# Substitutions in a nanobody against CheW

The target was the purine-binding chemotaxis protein CheW from Alphaproteobacteria.

Target sequence: MQTTTATTLGQDYLTIALDEDIFALPVATVREVLDPPPMTRVPFAPAHVPGLVNVRGNVMPLLDLRTRFGMAAAEDRETTRLIVTHVDRPGDPFLVGLRADAVYEVIDIAQGALRPAPPGSTRWPAALMQGVIQRGDRYVIVLDLAEIVAADAARPQ

Starting nanobody, numbered sequentially along the chain: QVQLQESGGGLVQPGGSLRLSCAASGFTDDINRARWYRQAPGEEREFVAFIFIPGGLTNYADSVKGRFTISRDNGKNTLYLQMNSLKPEDTAVYFCVAFSGVNDYSWGQGTQVTVSS

Modelled complex:
């Protein structure tokens, strides 16, 4: 999959599945990839932040990427993963567990390959993505992690 | 500055095995991914193996699948390439590349592997 020359290395992204589409996030934000641990539900929480998970003593919100993008919730499967990410926001960095349908591979994205999604070119909200990358006959949708977590007020107080 | 030191190369007969090591130092954050490349004389550097540590994800060039295994040492910044069933075509200088943070990376100086009878 990955082929890079010694003179030009791009940026690495972790590819994941949500429903039938392929998404990605920068590997630098990824702390762990785990089978989903038990979740403690939070009453009256938004559908996309249904509860909390404990990862080796670190309690963090679980953010369901399916429902964050307006997809129907799905039951856990053997491929379902929790991706522990740190979100580096000005003044308030924090950990969040992202629930994804599967984790695929790490890909190396050349400078300039990430492009803004043209209006109407995807069924997903452009505000939640940094852009898209065409890989062969498929698109990879790059998440905007800061925007994905910003509206849910998932930060512990 | 990040530094990598490859070792473990040498002369081996076809069908033999070698284990290459890549010792890393100077990283400000833990290494989260690494690659091995190889270069035969007069050839371009080609991809061999990849590991992404947080998920334990690995990938290999088709030419080495099933024969080579990339791994790392728990608790240390040392990466390995176990090479089994070696062929003359595997003769090359082997380099590691290790990454921490977003784009903080380094190349090693290489270790020679020669497979001949």
């Amino acid at each position: 999959m990955q082929t890079t020359t010694a003179t030009t290395l791009g940026q690495d992204y972790l590819t994941i599945a949500l429903d039938e589409d392929i998404f990605a996030l920068p590997v630098a934000t990824v702390r762990e990839v785990l089978d989903p641990p038990p979740m403690t539900r939070v009453p009256f929480a938004p559908a996309h932040v249904p509860g909390l998970v404990n990862v080796r003593g670190n309690v963090m919100p679980l953010l369901d990427l399916r429902t964050r993008f307006g997809m129907a919730a799905a039951e856990d499967r053997e491929t379902t993963r929790l991706i522990v990410t740190h979100v580096d926001r000005p003044g308030d960095p924090f950990l969040v567990g992202l629930r994804a349908d599967a984790v695929y591979e790490v890909i190396d994205i050349a400078q300039g390959a990430l492009r803004p999604a043209p209006p109407g070119s995807t069924r997903w909200p452009a505000a939640l993505m940094q852009g898209v990358i065409q890989r062969g006959d498929r698109y990879v949708i790059v998440l905007d992690l800061a925007e994905i977590v910003a509206a849910d007020a998932a930060r512990p107080q | 500055q990040v530094q990598l030191q490859e070792s473990g190369g040498g002369l081996v007969q076809p069908g033999g095995s070698l284990r290459l090591s890549c010792a890393a130092s100077g990283f400000t954050d833990d290494i989260n991914r690494a690659r091995w490349y190889r270069q035969a004389p007069g050839e371009e550097r080609e991809f061999v193996a990849f590991i992404f540590i947080p998920g334990g994800l690995t990938n290999y060039a088709d030419s080495v699948k099933g024969r080579f295994t990339i791994s790392r040492d728990n608790g240390k910044n040392t990466l390995y390439l176990q090479m089994n069933s070696l062929k003359p075509e595997d003769t090359a200088v082997y380099f590691c590349v290790a990454f921490s943070g977003v784009n903080d990376y380094s190349w090693g100086q290489g270790t020679q592997v020669t497979v001949s009878s």

Nothing was measured experimentally; all structures and binding outcomes were computational predictions.

## The CDR loops around target Leu9, Asp12 and Val27

The first mutant carried Phe99Tyr in CDR3, and its predicted engagement of the target intensified. Phenylalanine had packed against target Leu9, and tyrosine did the same. The substitution kept the aromatic ring and added a hydroxyl, which can suit a partly exposed position, but no new contact explained the gain. This mutant became the incumbent, the design on which the next substitutions were made.

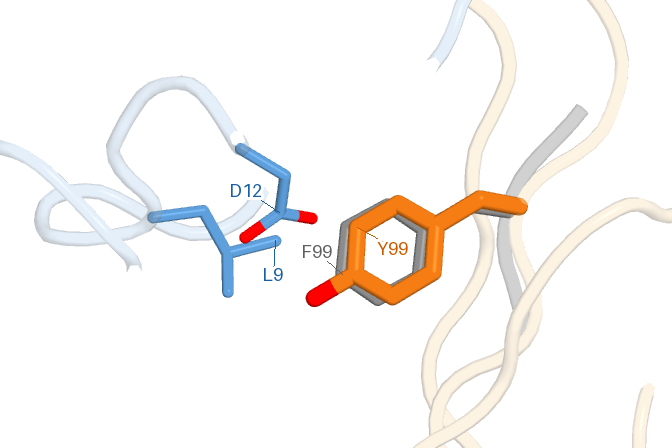
Phe99Tyr beside target Leu9 and Asp12, with the old side chain in gray, the new one in orange and target residues in blue. These views use one predicted model apiece and draw its polar contacts as dashes; the text follows the consensus of the predictions, so the two can differ.

Adding Asn32Val in CDR1 was predicted to leave binding about the same. The asparagine had only grazed target Val27, Ala28 and Val30, and valine found no lasting contact despite those nonpolar neighbours. The pose shifted: binder Tyr37 packed against target Leu9, binder Tyr105 hydrogen-bonded to that leucine's backbone, and binder Trp107 moved from target Ala6 to Thr7. Binder Phe52 meanwhile lost target Leu14, so gains and losses may have cancelled. The incumbent stayed.

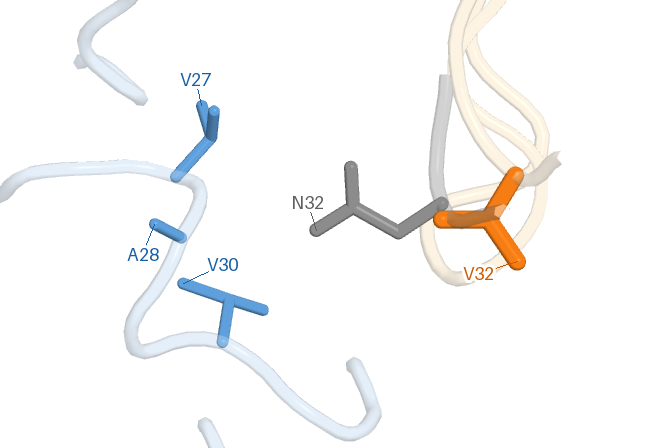
Asn32Val beside target Val27, Ala28 and Val30.

With Gly55Trp in CDR2 and Ser106Leu in CDR3, the modelled interaction suffered badly. Binder Gly55 had lightly brushed target Val33, while Ser106 had no stable partner on CheW. The mutant could not be placed on the target with confidence. Tryptophan might have crowded the loop or removed a backbone shape available to glycine, but neither substitution was tested alone. Both were dropped.

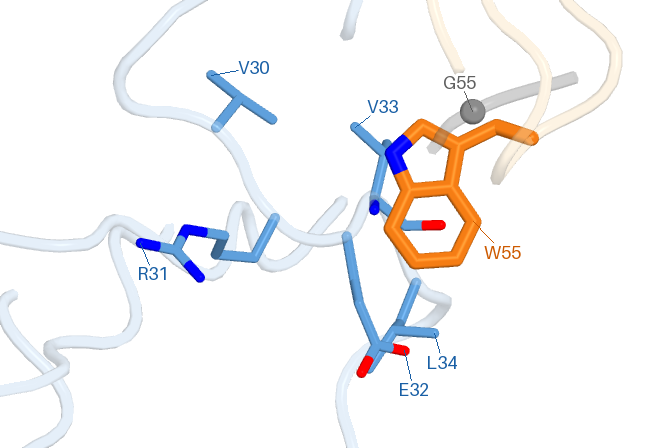
Gly55Trp laid onto the earlier design's pose, with target residues Val30 to Leu34.

The next mutant carried Arg33Pro in CDR1, and its computed engagement of CheW waned. Arginine had lain against target Asp12 and Val27 while forming a salt bridge to the aspartate. Proline still touched both residues but had no charge to offer. Elsewhere, binder Arg35 reached target Leu9, binder Phe50 reached target Gln2, and binder Tyr105 hydrogen-bonded to target Asp12, while binder Trp107 left target Ala6. The new contacts apparently did not repay the lost ion pair, and Arg33 was kept.

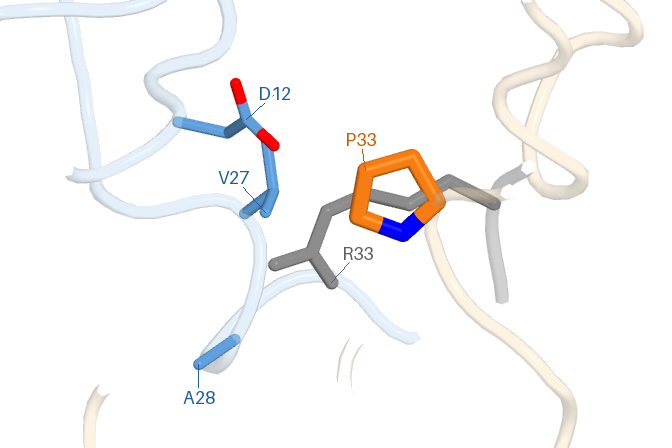
Arg33Pro beside target Asp12, Val27 and Ala28.

Adding Gly101Tyr in CDR3 was expected to make binding tighter. Glycine, lacking a side chain, had scarcely reached target Ala28. Tyrosine packed against both Ala28 and target Arg31. An aromatic ring can cover an alanine methyl group and lie along an arginine side chain, so the gain plausibly came from burying surface that had gone unused. The incumbent now carried Phe99Tyr and Gly101Tyr.

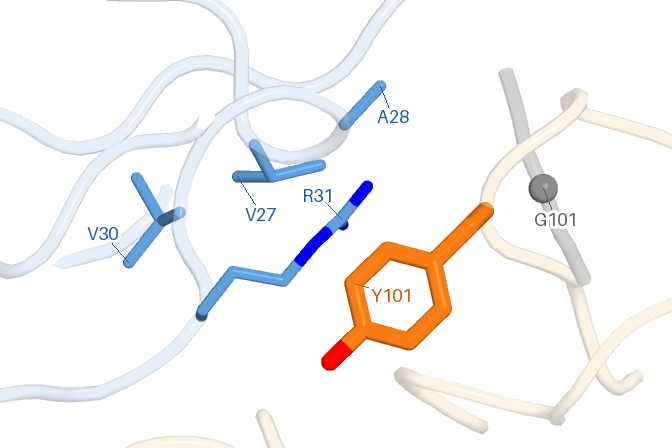
Gly101Tyr beside target Val27, Ala28, Val30 and Arg31.

When Arg33Pro was combined with Ser106Asp, the predicted interaction suffered severely. Proline removed the charge that had paired with target Asp12, and aspartate put a negative charge at a CDR3 position with no regular target contact. No reliable pose emerged. The drop was larger than with Arg33Pro alone, but the incumbent had changed in between, so the difference could not be assigned cleanly to Ser106Asp. Neither was retained.

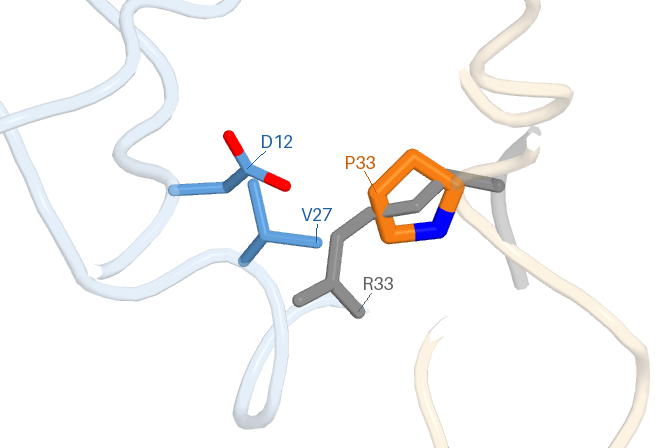
Arg33Pro with target Asp12 and Val27.

For the mutant pairing Arg35His in CDR1 with Tyr101Ile in CDR3, modelled engagement fell sharply. Binder Arg35 had made its own salt bridge to target Asp12, and Tyr101 had rested on target Ala28 and Arg31. Histidine is shorter than arginine and mostly neutral, while isoleucine lacks tyrosine's flat face. Either change could have mattered, and the mutant's placement was too uncertain to show new contacts. The incumbent was unchanged.

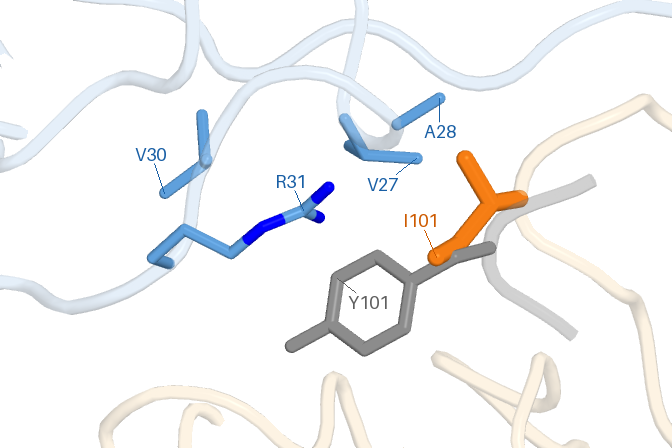
Tyr101Ile laid onto the earlier design's pose, near target Val27, Ala28, Val30 and Arg31.

## CDR2 and the surface around target Val30

Introducing Phe52Ile was predicted to make binding much weaker. The phenylalanine ring had spanned target Leu14, Val27, Val30 and Val106, a hydrophobic patch assembled from strand, helix and loop residues. With isoleucine, the nanobody had no dependable docking position. Since isoleucine is also hydrophobic, the result suggested that the patch needed the reach and flat shape of the ring as well. Phe52 stayed.

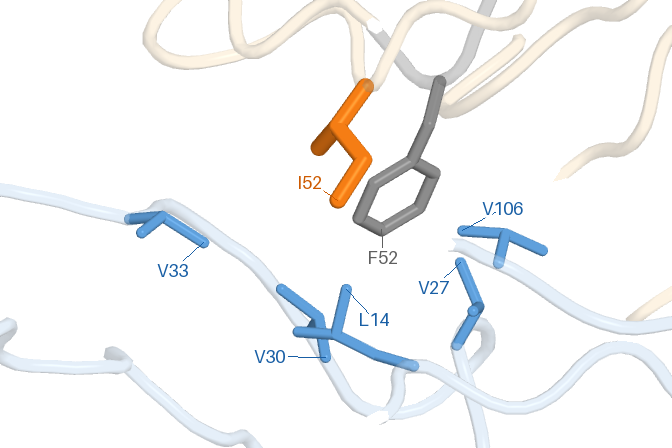
Phe52Ile among target Leu14, Val27, Val30, Val33 and Val106.

The computed interaction between CheW and the Pro54Met mutant suffered heavily. In the incumbent, this CDR2 proline sat against target Arg31; with methionine, the complex could not be modelled confidently. Proline restricts the backbone, whereas methionine is long and flexible, so the substitution may have disturbed the loop that also presented binder Phe52. It was not carried forward.

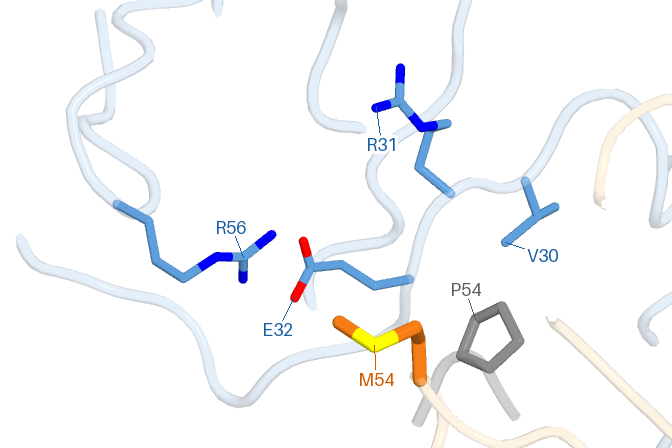
Pro54Met near target Val30, Arg31, Glu32 and Arg56.

## The binder face over target Asp12 and Val106

Predicted engagement of the target by the Arg33Ile mutant waned steeply. The CDR1 arginine's salt bridge to target Asp12 disappeared, along with its packing against Asp12 and Val27. The nanobody adopted a different pose, in which isoleucine lay against target Val42 and Leu52. Those hydrophobic contacts came at the expense of the original binding mode, which suggested that Arg33 helped set the orientation. The incumbent stood.

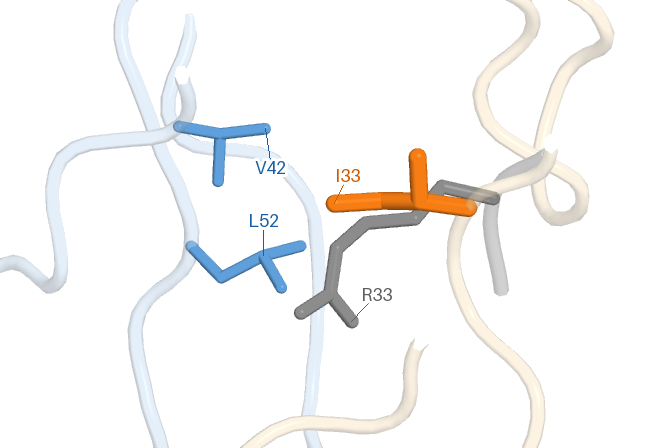
Arg33Ile with target Val42 and Leu52, the old binder laid onto the new pose.

Putting Arg33Trp into the binder was expected to weaken binding greatly. Tryptophan offered ample surface in place of the arginine's packing against target Val27, but no positive charge for target Asp12. No trustworthy pose was found. Bulk appeared to be no substitute for a flexible, charged side chain, and the substitution was discarded.

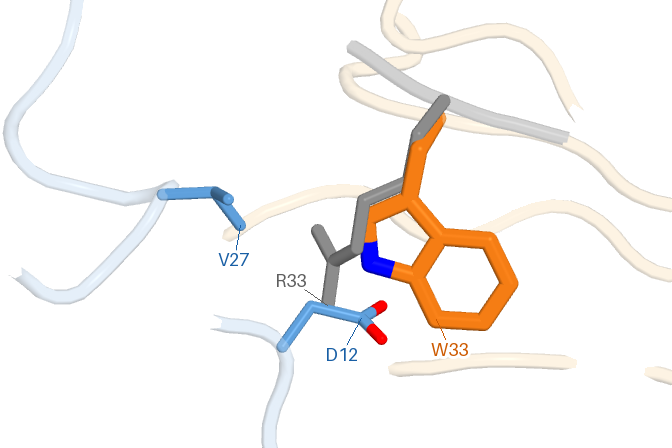
Arg33Trp laid onto the earlier design's pose, beside target Asp12 and Val27.

With Arg35Lys in CDR1 and Phe50Leu in CDR2, the predicted interaction benefited. Lysine preserved the salt bridge to target Asp12, and leucine preserved the hydrophobic contact with target Val106. Binder Pro54 also gained packing against target Val30, as did framework Trp107 against target Leu9. Smaller side chains of similar chemistry may have let the surfaces settle together, though neither substitution could be credited separately. Both joined Phe99Tyr and Gly101Tyr in the incumbent.

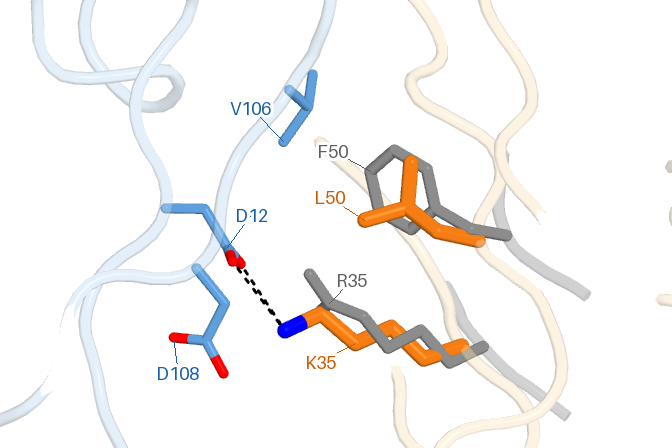
Arg35Lys and Phe50Leu with target Asp12, Val106 and Asp108.

The next mutant combined Phe52Tyr in CDR2 with Tyr99Met in CDR3, and its modelled engagement dropped far below the incumbent's. Binder Tyr52 kept target Val27 and Val106 but lost Leu14 and Val30. Binder Met99 packed against target Leu9, which Tyr99 by then only skimmed. The pose slid so that binder Lys35, Tyr37 and Phe47 met target Asp108 through a salt bridge, a hydrogen bond and packing, respectively, while binder Pro54 came away from target Val30 and Arg31. A hydroxyl fitting poorly in the hydrophobic patch was a plausible cause, but it was not isolated. Neither substitution was kept.

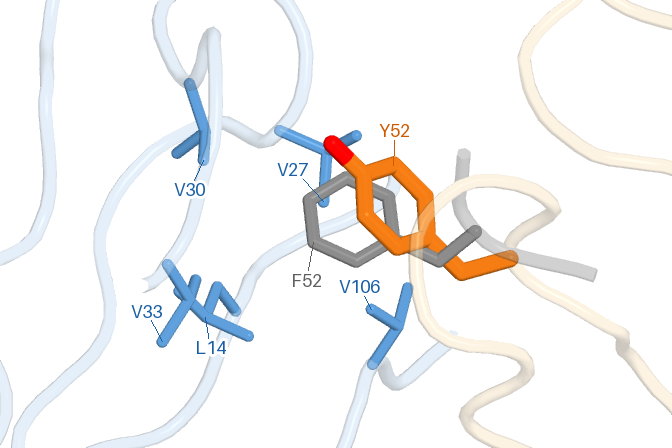
Phe52Tyr among target Leu14, Val27, Val30, Val33 and Val106.

Adding Arg33Pro alone to this incumbent was predicted to make binding far weaker. Proline retained target Val27 but lost both the salt bridge and the packing with target Asp12. In the shifted pose, binder Pro54, Tyr99 and Tyr101 picked up target Val33, Ala28 and His86, respectively, while binder Asn32 lost its hydrogen bond to the backbone of target Val27. The same substitution had cost less in an earlier design, so its penalty seemed to depend on the surrounding sequence. Arg33 remained.

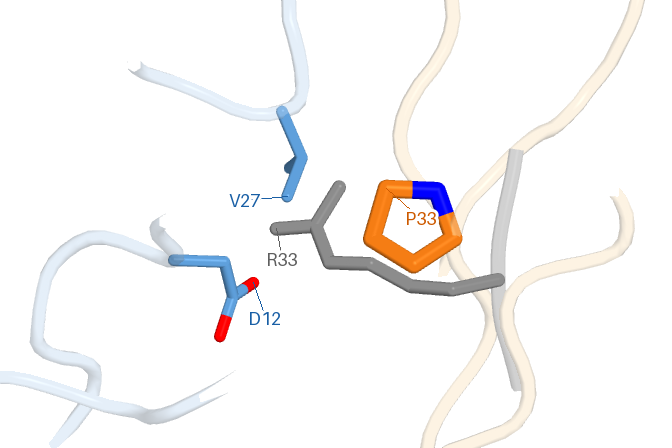
Arg33Pro shown with target Asp12 and Val27.

The computed interaction between the target and the Arg33Tyr mutant suffered greatly. Tyrosine packed against target Asp12, Val27 and Val106, and replaced the salt bridge to Asp12 with a hydrogen bond. As the pose moved, binder Lys35 gained a salt bridge to target Asp108 and binder Val97 reached target Leu9. Binder Asn32, however, lost its bond to the target Val27 backbone, and binder Pro54 left target Val30. A neutral hydrogen bond apparently could not stand in for the charge pair, and the incumbent was retained.

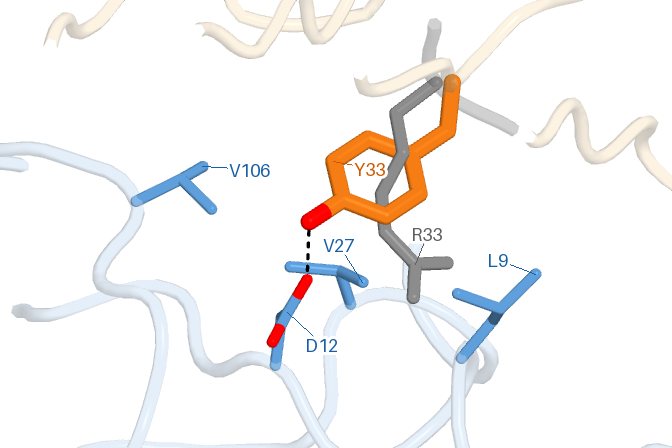
Arg33Tyr with target Leu9, Asp12, Val27 and Val106.

## The whole interface

The best design carried Arg35Lys, Phe50Leu, Phe99Tyr and Gly101Tyr. It was predicted to bind far better than the starting nanobody, and its interface was modelled with confidence.

Final sequence: QVQLQESGGGLVQPGGSLRLSCAASGFTDDINRAKWYRQAPGEEREFVALIFIPGGLTNYADSVKGRFTISRDNGKNTLYLQMNSLKPEDTAVYFCVAYSYVNDYSWGQGTQVTVSS

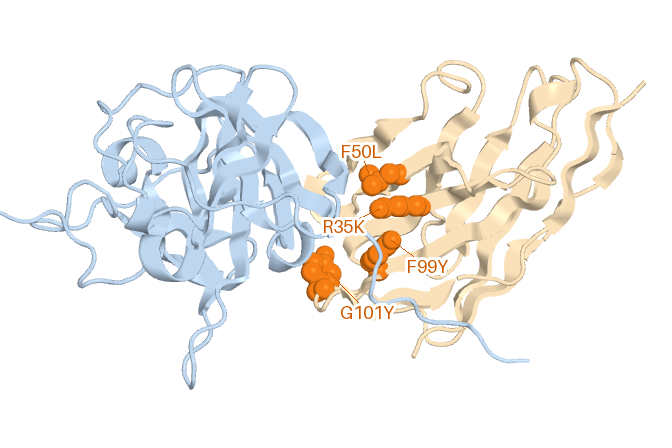
The final complex, with CheW in pale blue, the nanobody in pale orange and the side chains that differ from the start as orange spheres.

The predictions favored positive charge directed at target Asp12, next to a well-fitted hydrophobic contact. Binder position 33 did best as arginine, since proline, isoleucine, tryptophan and tyrosine all lost ground. Position 35 made its salt bridge as either arginine or lysine. Binder Phe52 covered target Leu14, Val27, Val30 and Val106, while leucine at binder position 50, introduced together with Lys35, was enough to keep contact with Val106.

Around this core, the favored design kept Pro54, which lay against target Val30, Arg31 and Glu32 and formed a backbone-to-backbone hydrogen bond with target Val33. Binder Asn32 bonded to the backbone of target Val27, although valine had been tolerated at that position earlier. In CDR3, tyrosine was preferred over glycine at 101, where it met target Arg31, and over phenylalanine at 99, for reasons the contacts left unclear. Binder Tyr105 and Trp107 supplied aromatic packing against target Leu9.

The predictions argued against removing the charge at binder position 33, trading the Phe52 ring for isoleucine, or replacing Pro54 with flexible methionine. Binder His35, Tyr52, Trp55, Met99, Ile101, Leu106 and Asp106 appeared only in unfavorable double mutants, so the case against each was less certain. Overall, the predictions favored substitutions that preserved the salt bridges to target Asp12 and the packing of binder Phe52 while adding contact nearby.